A protein surface rich in charged side chains is already well served by water. A binder must replace that water with suitable polar partners while finding nonpolar surface to bury. Here a nanobody faces that problem on acylphosphatase, a small enzyme.

Target sequence: MSEKSRIRIFVSGSVQGVFFRSQTKNKAEELGLFGWVRNLTDGRVEILAEGEREKLEKLVDWARKGPDSARVDGLQIDWQEFKGEFEDFEIKYGG

Starting nanobody: QVQLVESGGGLVQPGGSLRLSCAASGFTLSNVDMSWVRQAPGEGFEWVSSIFSSGHTTDGDSAKGRFTTSRDDAKNTLYLQMSNLQPEDTGVYYCATGHIITLSRGHSSWGQGTQVTVSS

The two are predicted to dock like this:
Amino acid sequence: MSEKSRIRIFVSGSVQGVFFRSQTKNKAEELGLFGWVRNLTDGRVEILAEGEREKLEKLVDWARKGPDSARVDGLQIDWQEFKGEFEDFEIKYGG
Amino acid sequence: QVQLVESGGGLVQPGGSLRLSCAASGFTLSNVDMSWVRQAPGEGFEWVSSIFSSGHTTDGDSAKGRFTTSRDDAKNTLYLQMSNLQPEDTGVYYCATGHIITLSRGHSSWGQGTQVTVSS
Repeated sequence: MSEKSRIRIFVSGSVQGVFFRSQTKNKAEELGLFGWVRNLTDGRVEILAEGEREKLEKLVDWARKGPDSARVDGLQIDWQEFKGEFEDFEIKYGG
Repeated sequence: QVQLVESGGGLVQPGGSLRLSCAASGFTLSNVDMSWVRQAPGEGFEWVSSIFSSGHTTDGDSAKGRFTTSRDDAKNTLYLQMSNLQPEDTGVYYCATGHIITLSRGHSSWGQGTQVTVSS
């Protein structure tokens, strides 16, 4: 099947308080990805996800636009080695 | 050492086409994400397109339907095929390592750029 990988994404813009975390969780579950999403104190959203490389790339494509109520000014992404660390996709609270 | 050299720019009339090349050395192009960005005179950088190491491409709004990003792994070269060029496409075009869709460059390596001029 496709290669397993891990990605860290930082989302900048008007992205907090606009359902970004809940919609990321829904999208990640739809794609069969595991990990978490959280708000950062600097106003960004941080996503850490693992799964099939193709599905992670689709998550990046989705995050570029985000929820209708968000304005995404940019993404910063970092590919990492797959660890198999997660069993679900959660919203994390706190930094 | 990582080097990126863009070429293929030039002067074209509106509606014309160009193919830009980005020759890479010091690393294997297919192991990393790559991007094309451009800068019009007196303006900031604009993201044009990116290609994931997998080969999947993502285009910015200005490139949709007109520009195609590809790469030739045997030549270690990234391409941007541009069609239906308009005066607003004028600028210096750069290739860079990474998925550059933000104002922040991070740890990206960039080439020197190649000039594209679209003028009657």

All structures are computed, and each change in binding is a model's estimate of interface quality, not a measurement. Numbering runs sequentially along each chain, not by an antibody scheme. Mutations are always in the binder, whose recognition loops are CDR1, CDR2 and CDR3. Each mutant is built from and compared with the baseline, the best design so far. The first baseline is the starting nanobody, which the model cannot place reliably on the target.

## Mutant 1

What happens with D33E in CDR1, F52D in CDR2 and I101L in CDR3?

Prediction: The modelled interaction gets weaker. An acid lengthens, an aromatic ring gives way to a charge, and a nonpolar side chain changes shape. Neither design docks reliably, so no contact explains the loss.

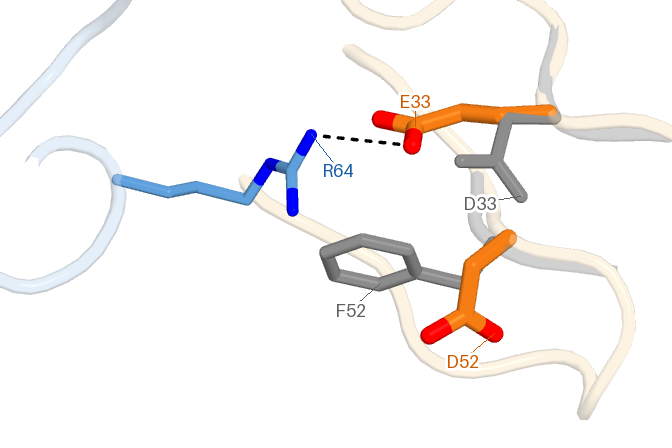
F52D and D33E near target R64, with the old binder overlaid on the new pose; old side chains are gray, new ones orange and target residues blue. Only one of the repeated predictions is pictured each time, with dashes for its possible hydrogen bonds; some don't hold up in repeat predictions, and the text doesn't count them.

## Mutant 2

How do D33N, I101V and T102D affect binding?

Prediction: The set is predicted to be deleterious. It removes a negative charge from CDR1 and adds one to CDR3, beside a shortened side chain. The binding mode stays unresolved.

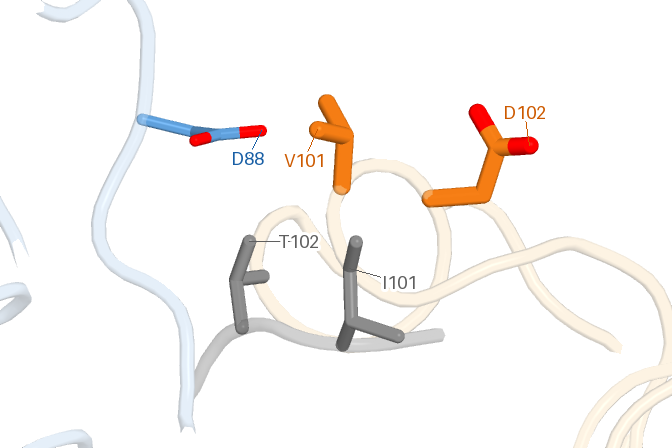
T102D and I101V near target D88, with the old binder overlaid on the new pose.

## Mutant 3

What follows from F52I together with T102A and S104D in CDR3?

Prediction: This is a predicted loss. CDR2 gives up a ring and CDR3 trades hydroxyls for a methyl and an acid, but there is no dependable complex to interpret.

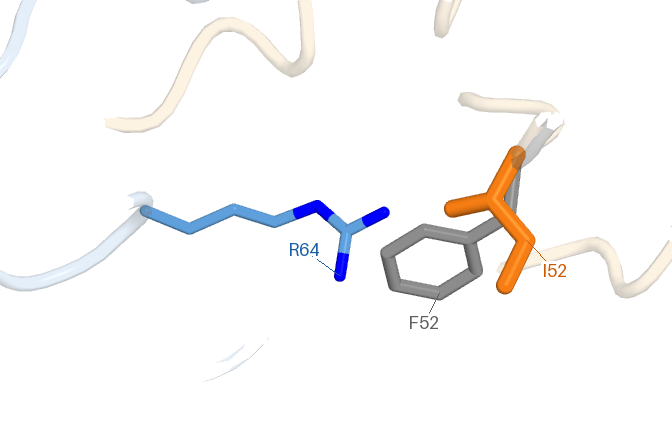
F52I near target R64, with the old binder overlaid on the new pose.

## Mutant 4

How does the nanobody fare with F52L and T102Q?

Prediction: It is predicted to bind more weakly. Leucine keeps position 52 nonpolar and glutamine offers a longer polar reach, yet placement remains uncertain.

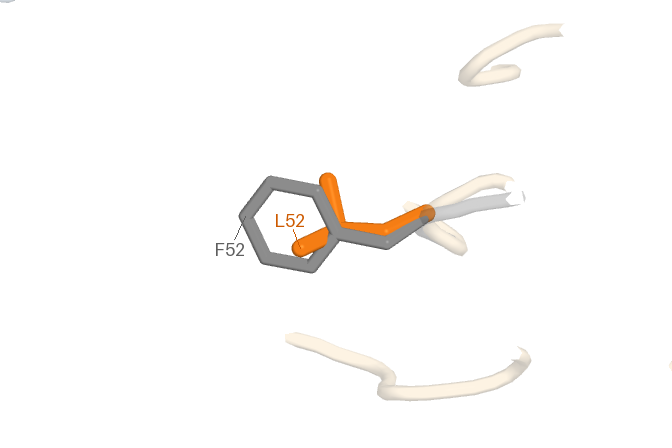
F52L, with the old binder overlaid on the new pose and no target residue close enough to draw.

## Mutant 5

What is the effect of D33T, H56K and G106S, one in each loop?

Prediction: Together they are predicted to be harmful. The binder becomes more positive and loses a flexible glycine, and still finds no settled position.

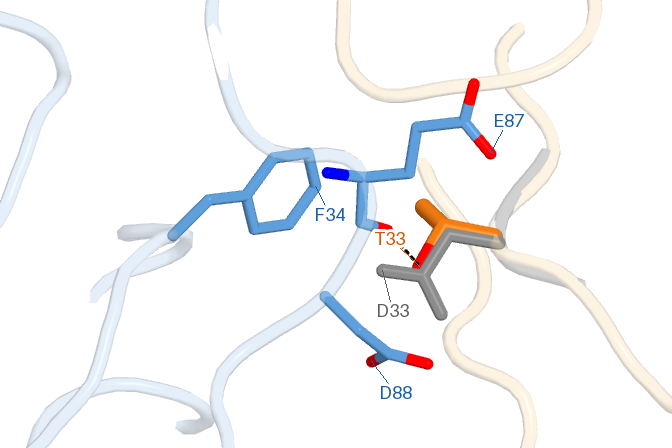
D33T near target F34, E87 and D88, with the old binder overlaid on the new pose.

## Mutant 6

What changes with H56R in CDR2 and H99Q in CDR3?

Prediction: The modelled interaction gets stronger, and a defined complex appears. Binder R56 forms salt bridges with E57 and D61 on a target helix and hydrogen bonds to the E57 backbone. Arginine's broad, charged tip suits acids one helical turn apart. Binder Q99 lies against target V60 and I77 and hydrogen bonds to target R64. Either mutation may drive the gain, and both enter the baseline.

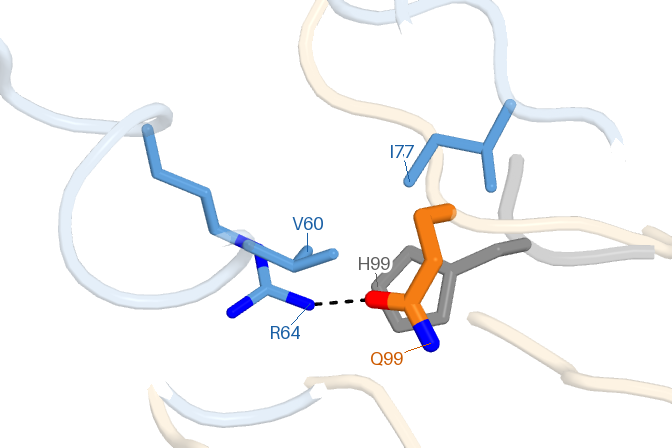
H99Q with target V60, R64 and I77.

## Mutant 7

What do D33F and the CDR3 mutation I100M do?

Prediction: They bring a large predicted loss, and the docking becomes unreliable. Binder D33 has a salt bridge with target R53 and a hydrogen bond to target W79, neither of which phenylalanine can reproduce. Binder I100 has no lasting contact to lose, so the missing acid is a plausible cause.

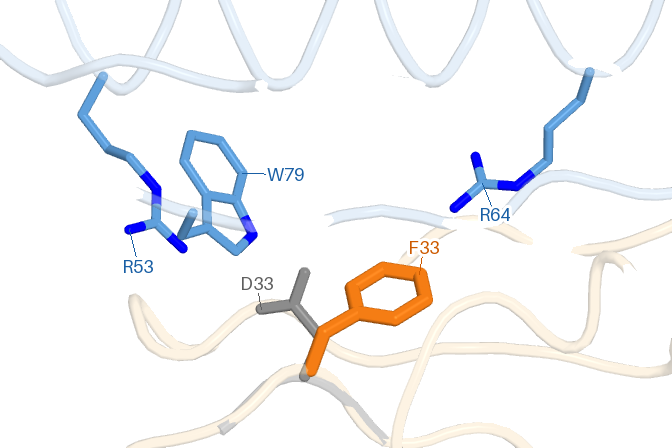
D33F overlaid on the baseline pose, with target R53, R64 and W79.

## Mutant 8

What if D33F and I100M are joined by S50D in CDR2?

Prediction: The trio is predicted to be beneficial. Where binder S50 only grazes target R64, D50 forms a salt bridge, and the nanobody shifts. Binder F33 rests on target V60 and I77, a nonpolar patch between helix and strand. Binder M100 meets target Q76 and hydrogen bonds to target I77, backbone to backbone.

Binder S35 gains a hydrogen bond to target R64, and framework W47 reaches target K65. Binder F52 leaves target W79 and gains target D61, while binder Q99 releases target V60 and R64.

Only S50D separates this from mutant 7, so it makes the difference in this setting, probably by anchoring a pose that suits the nonpolar residues. All three mutations are carried forward.

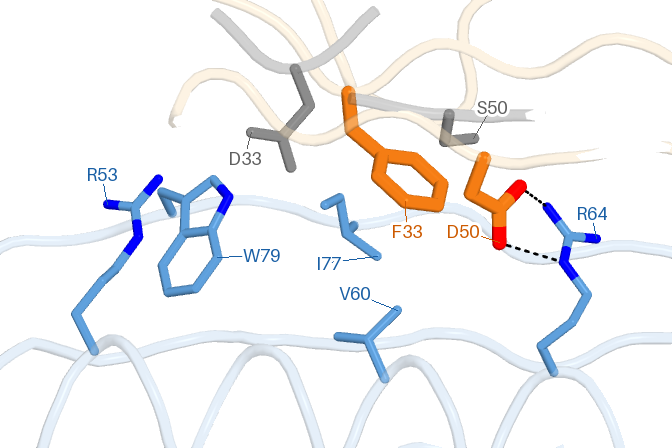
D33F and S50D with target R53, V60, R64, I77 and W79.

## Mutant 9

How does CDR2 respond to F52I and T58V?

Prediction: The mutant is predicted to bind much more weakly, and its placement is uncertain. In the baseline, binder F52 covers target E57, V60 and D61, and binder T58 hydrogen bonds to that D61. Isoleucine lacks the flat ring, and valine mimics threonine's shape without its hydroxyl. Either could matter.

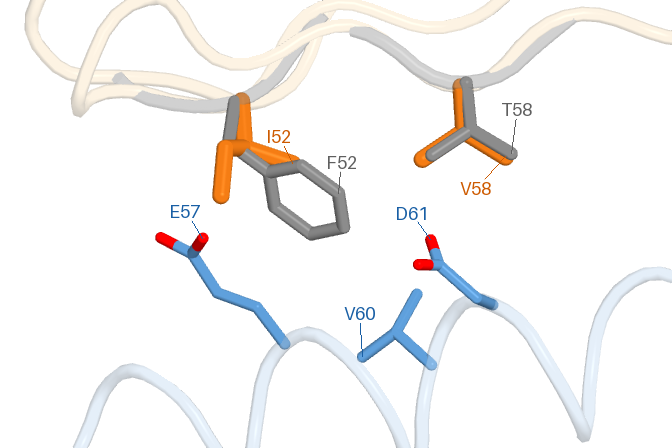
F52I and T58V overlaid on the baseline pose, with target E57, V60 and D61.

## Mutant 10

What about F52L and T58A, with T97V in CDR3?

Prediction: The modelled interaction gets far weaker, leaving no reliable complex. The same ring and hydroxyl are removed from the target helix. Binder T97 merely brushes target Q76, which makes the CDR2 mutations the likelier cause.

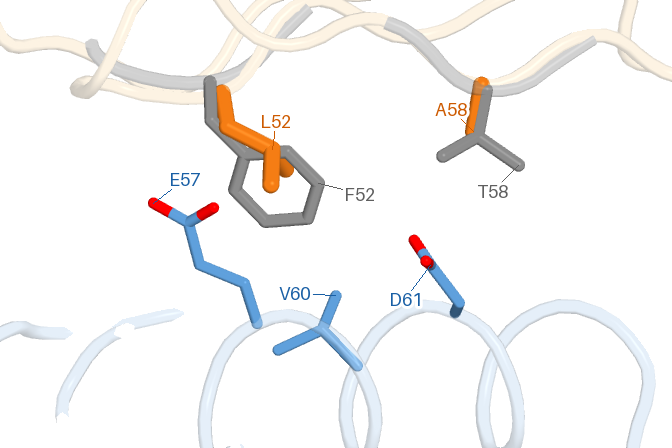
F52L and T58A overlaid on the baseline pose, with target E57, V60 and D61.

## Mutant 11

What results from D50T and R56K?

Prediction: The pair is predicted to be strongly deleterious, and the model can no longer place the binder. Threonine cannot keep the salt bridge to target R64. Lysine keeps arginine's charge but is less able to span target E57 and D61. The two effects cannot be separated.

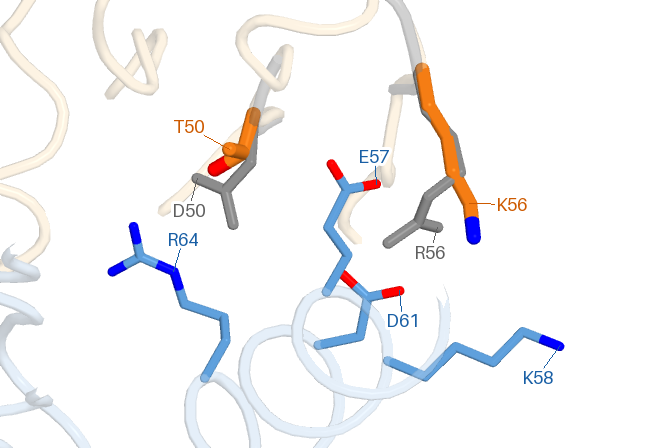
R56K and D50T overlaid on the baseline pose, with target E57, K58, D61 and R64.

## Mutant 12

Where do F33R, D50E and the CDR3 mutation G98H lead?

Prediction: The outcome is a large predicted loss, with no settled docking. Arginine brings a charge to the position facing target V60 and I77, and glutamate lengthens the partner of target R64. Histidine adds bulk where binder G98 bonds to the target I77 backbone. Any of these might disturb the fit.

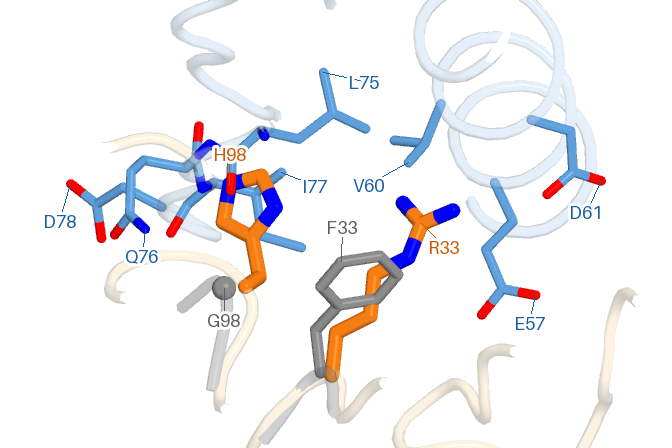
F33R and G98H overlaid on the baseline pose, with target residues including V60, L75 and I77.

## Mutant 13

What comes of S53D in CDR2 and I101G in CDR3?

Prediction: There is a predicted gain. The hydrogen bond from binder S53 to target R53 becomes a salt bridge, although the new acid also sits near the like charge of target E57. Binder position 101 makes no persistent contact before or after. Binder F33 extends to target L75, while binder F52 loses target D61 and binder Q99 eases away from target I77.

The salt bridge is the visible explanation, but glycine may help by freeing the loop. Both mutations join the baseline.

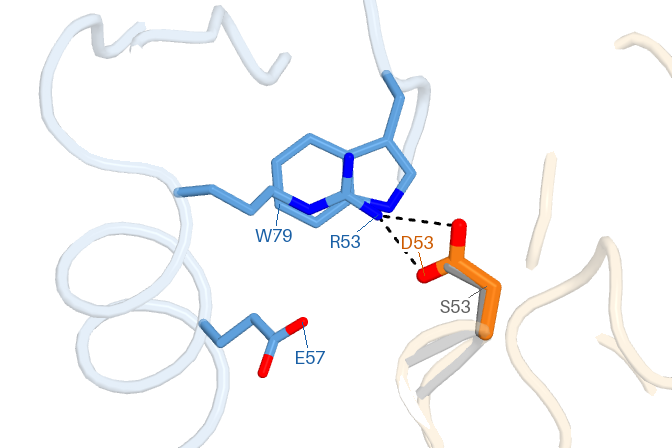
S53D with target R53, E57 and W79.

## Mutant 14

How does this baseline take F52L and T58I?

Prediction: They are predicted to be very harmful, and the pose becomes uncertain. Leucine replaces the ring lying over target E57 and V60, and isoleucine cannot hydrogen bond to target D61. Keeping both positions reasonably bulky does not appear sufficient.

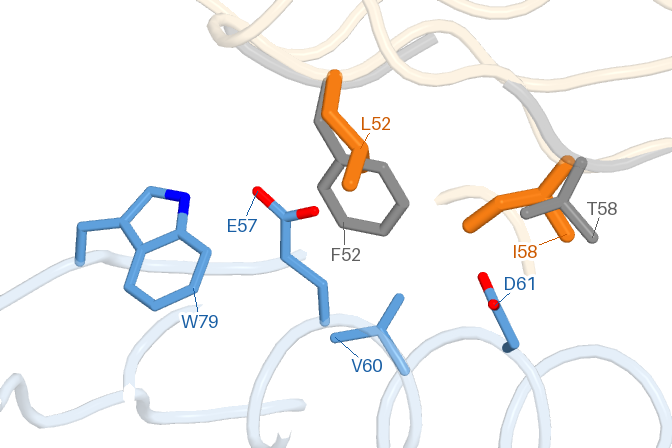
F52L and T58I overlaid on the baseline pose, with target E57, V60, D61 and W79.

## Mutant 15

What happens when T58Y accompanies G98Q and H107N in CDR3?

Prediction: The combination is predicted to be neutral. Binder Y58 gives up the hydrogen bond to target D61 for one to target E57, and lies along target E57, K58 and D61. Binder Q98 keeps the backbone bond to target I77 and adds a hydrogen bond to target R64. Binder position 107 still only skims target Q76.

Binder Q99 regains target I77, and binder R56 touches target E54 but loses its salt bridge to target D61. Gains and losses seem to cancel, and the baseline stays.

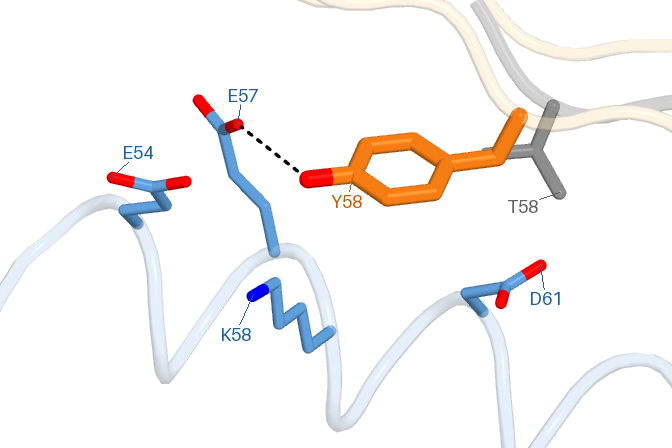
T58Y with target E54, E57, K58 and D61.

## Mutant 16

What is the effect of F52T with G106N in CDR3?

Prediction: The nanobody is predicted to bind far more weakly and no longer docks dependably. Threonine offers target E57 and V60 much less surface than phenylalanine. Binder G106 hardly reaches target Q76, though replacing a glycine could alter the loop. Position 52 is the common thread in several large losses, but it never changes alone.

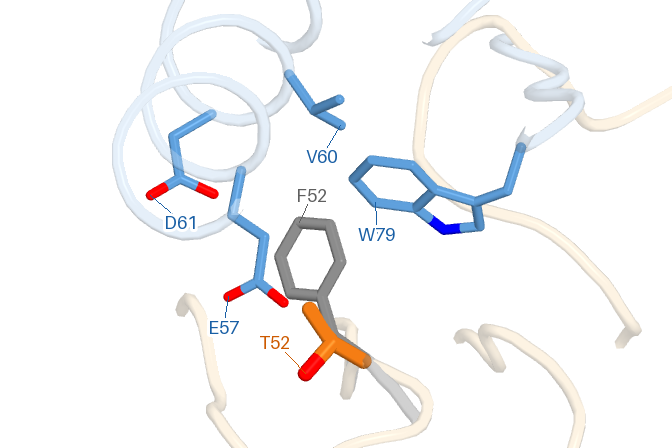
F52T overlaid on the baseline pose, with target E57, V60, D61 and W79.

## Mutant 17

How do Q99F and H107L in CDR3 affect the complex?

Prediction: The modelled interaction gets much weaker. Binder Q99 lightly touches target I77 and W79, and F99 just as lightly touches target Q76 and I77. Binder L107 loses histidine's faint contact with target Q76. These small differences do not explain so large a drop.

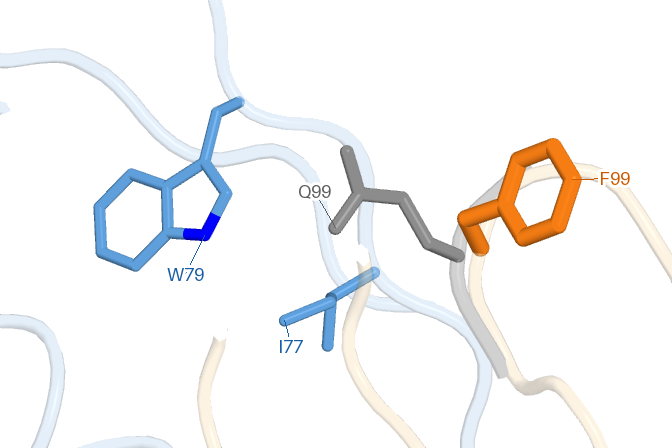
Q99F with target I77 and W79.

## Mutant 18

What follows from S35N in CDR1 and G98N in CDR3?

Prediction: The pair is predicted to be deleterious. Binder N35 loses serine's hydrogen bond to target R64. Binder N98 keeps the backbone bond to target I77 and adds contact with target L75 and Q76, while binder Q99 settles against target I77. Since position 98 accepts an amide in mutant 15, the lost serine bond is the likelier cause.

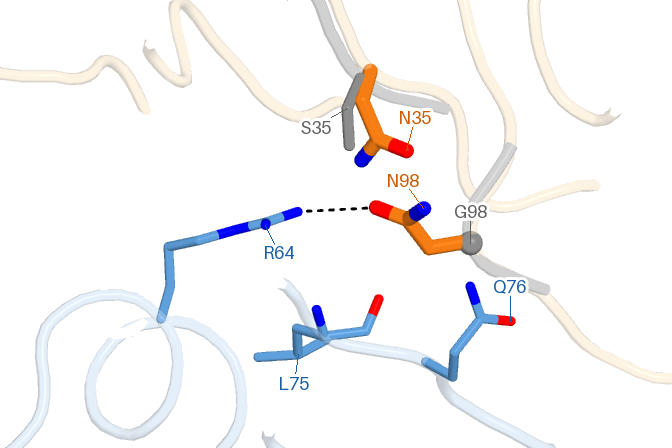
G98N and S35N with target R64, L75 and Q76.

## Mutant 19

What do F33L and M100I do?

Prediction: They produce a large predicted loss. Binder L33 retains target I77 but no longer reaches target V60 or L75. Binder I100 touches target F10, Q76, I77 and D78 as methionine does, yet loses the backbone hydrogen bond to I77. Reduced burial and a branched side chain that displaces the backbone may both contribute.

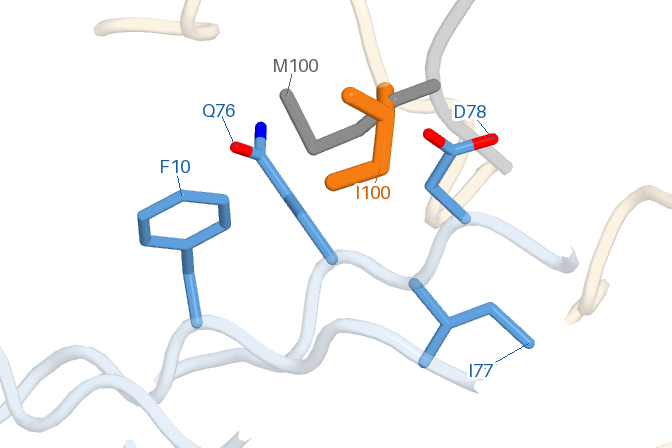
M100I with target F10, Q76, I77 and D78.

## What the target wants

The best design is mutant 13, carrying D33F, S50D, S53D, H56R, H99Q, I100M and I101G. It is predicted to bind much more tightly than the start, although its modelled interface is only moderately certain.

Final nanobody: QVQLVESGGGLVQPGGSLRLSCAASGFTLSNVFMSWVRQAPGEGFEWVSDIFDSGRTTDGDSAKGRFTTSRDDAKNTLYLQMSNLQPEDTGVYYCATGQMGTLSRGHSSWGQGTQVTVSS

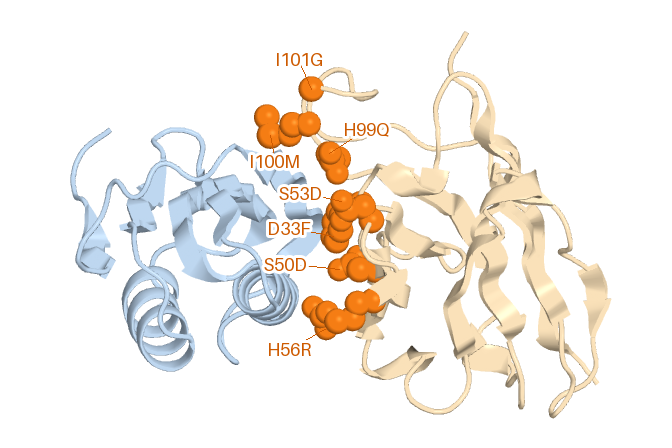
The final complex, with the target pale blue, the binder pale orange and side chains that differ from the start as orange spheres.

Along the target helix, the predictions favor matched charges. The best-supported pairing is binder D50 with target R64, assisted by the small hydroxyl of binder S35 and by binder W47 lying against target R64 and K65. Binder D53 answers target R53. Binder R56 bridges target E57 and D61, with hydrogen bonds to them from binder S54 and T58 respectively. Tyrosine also appears workable at 58.

Between helix and strand, the predictions favor aromatic rings: binder F33 over target V60, L75 and I77, and binder F52 over target E57 and V60. At the strand, they favor backbone bonds from binder positions 98 and 100 to target I77, with a flexible methionine at 100 reaching target F10 and the nearby strand residues.

Because the mutations come in groups, the cautions are inferences. The predictions disfavor shrinking either ring, replacing D50 or R56, enlarging S35, putting a purely nonpolar side chain at 58, using isoleucine at 100 in this pose, or making 99 and 107 hydrophobic together. Like charges also remain close, binder D53 to target E57 and binder K64 to target K65, and whether relieving them would help is untested.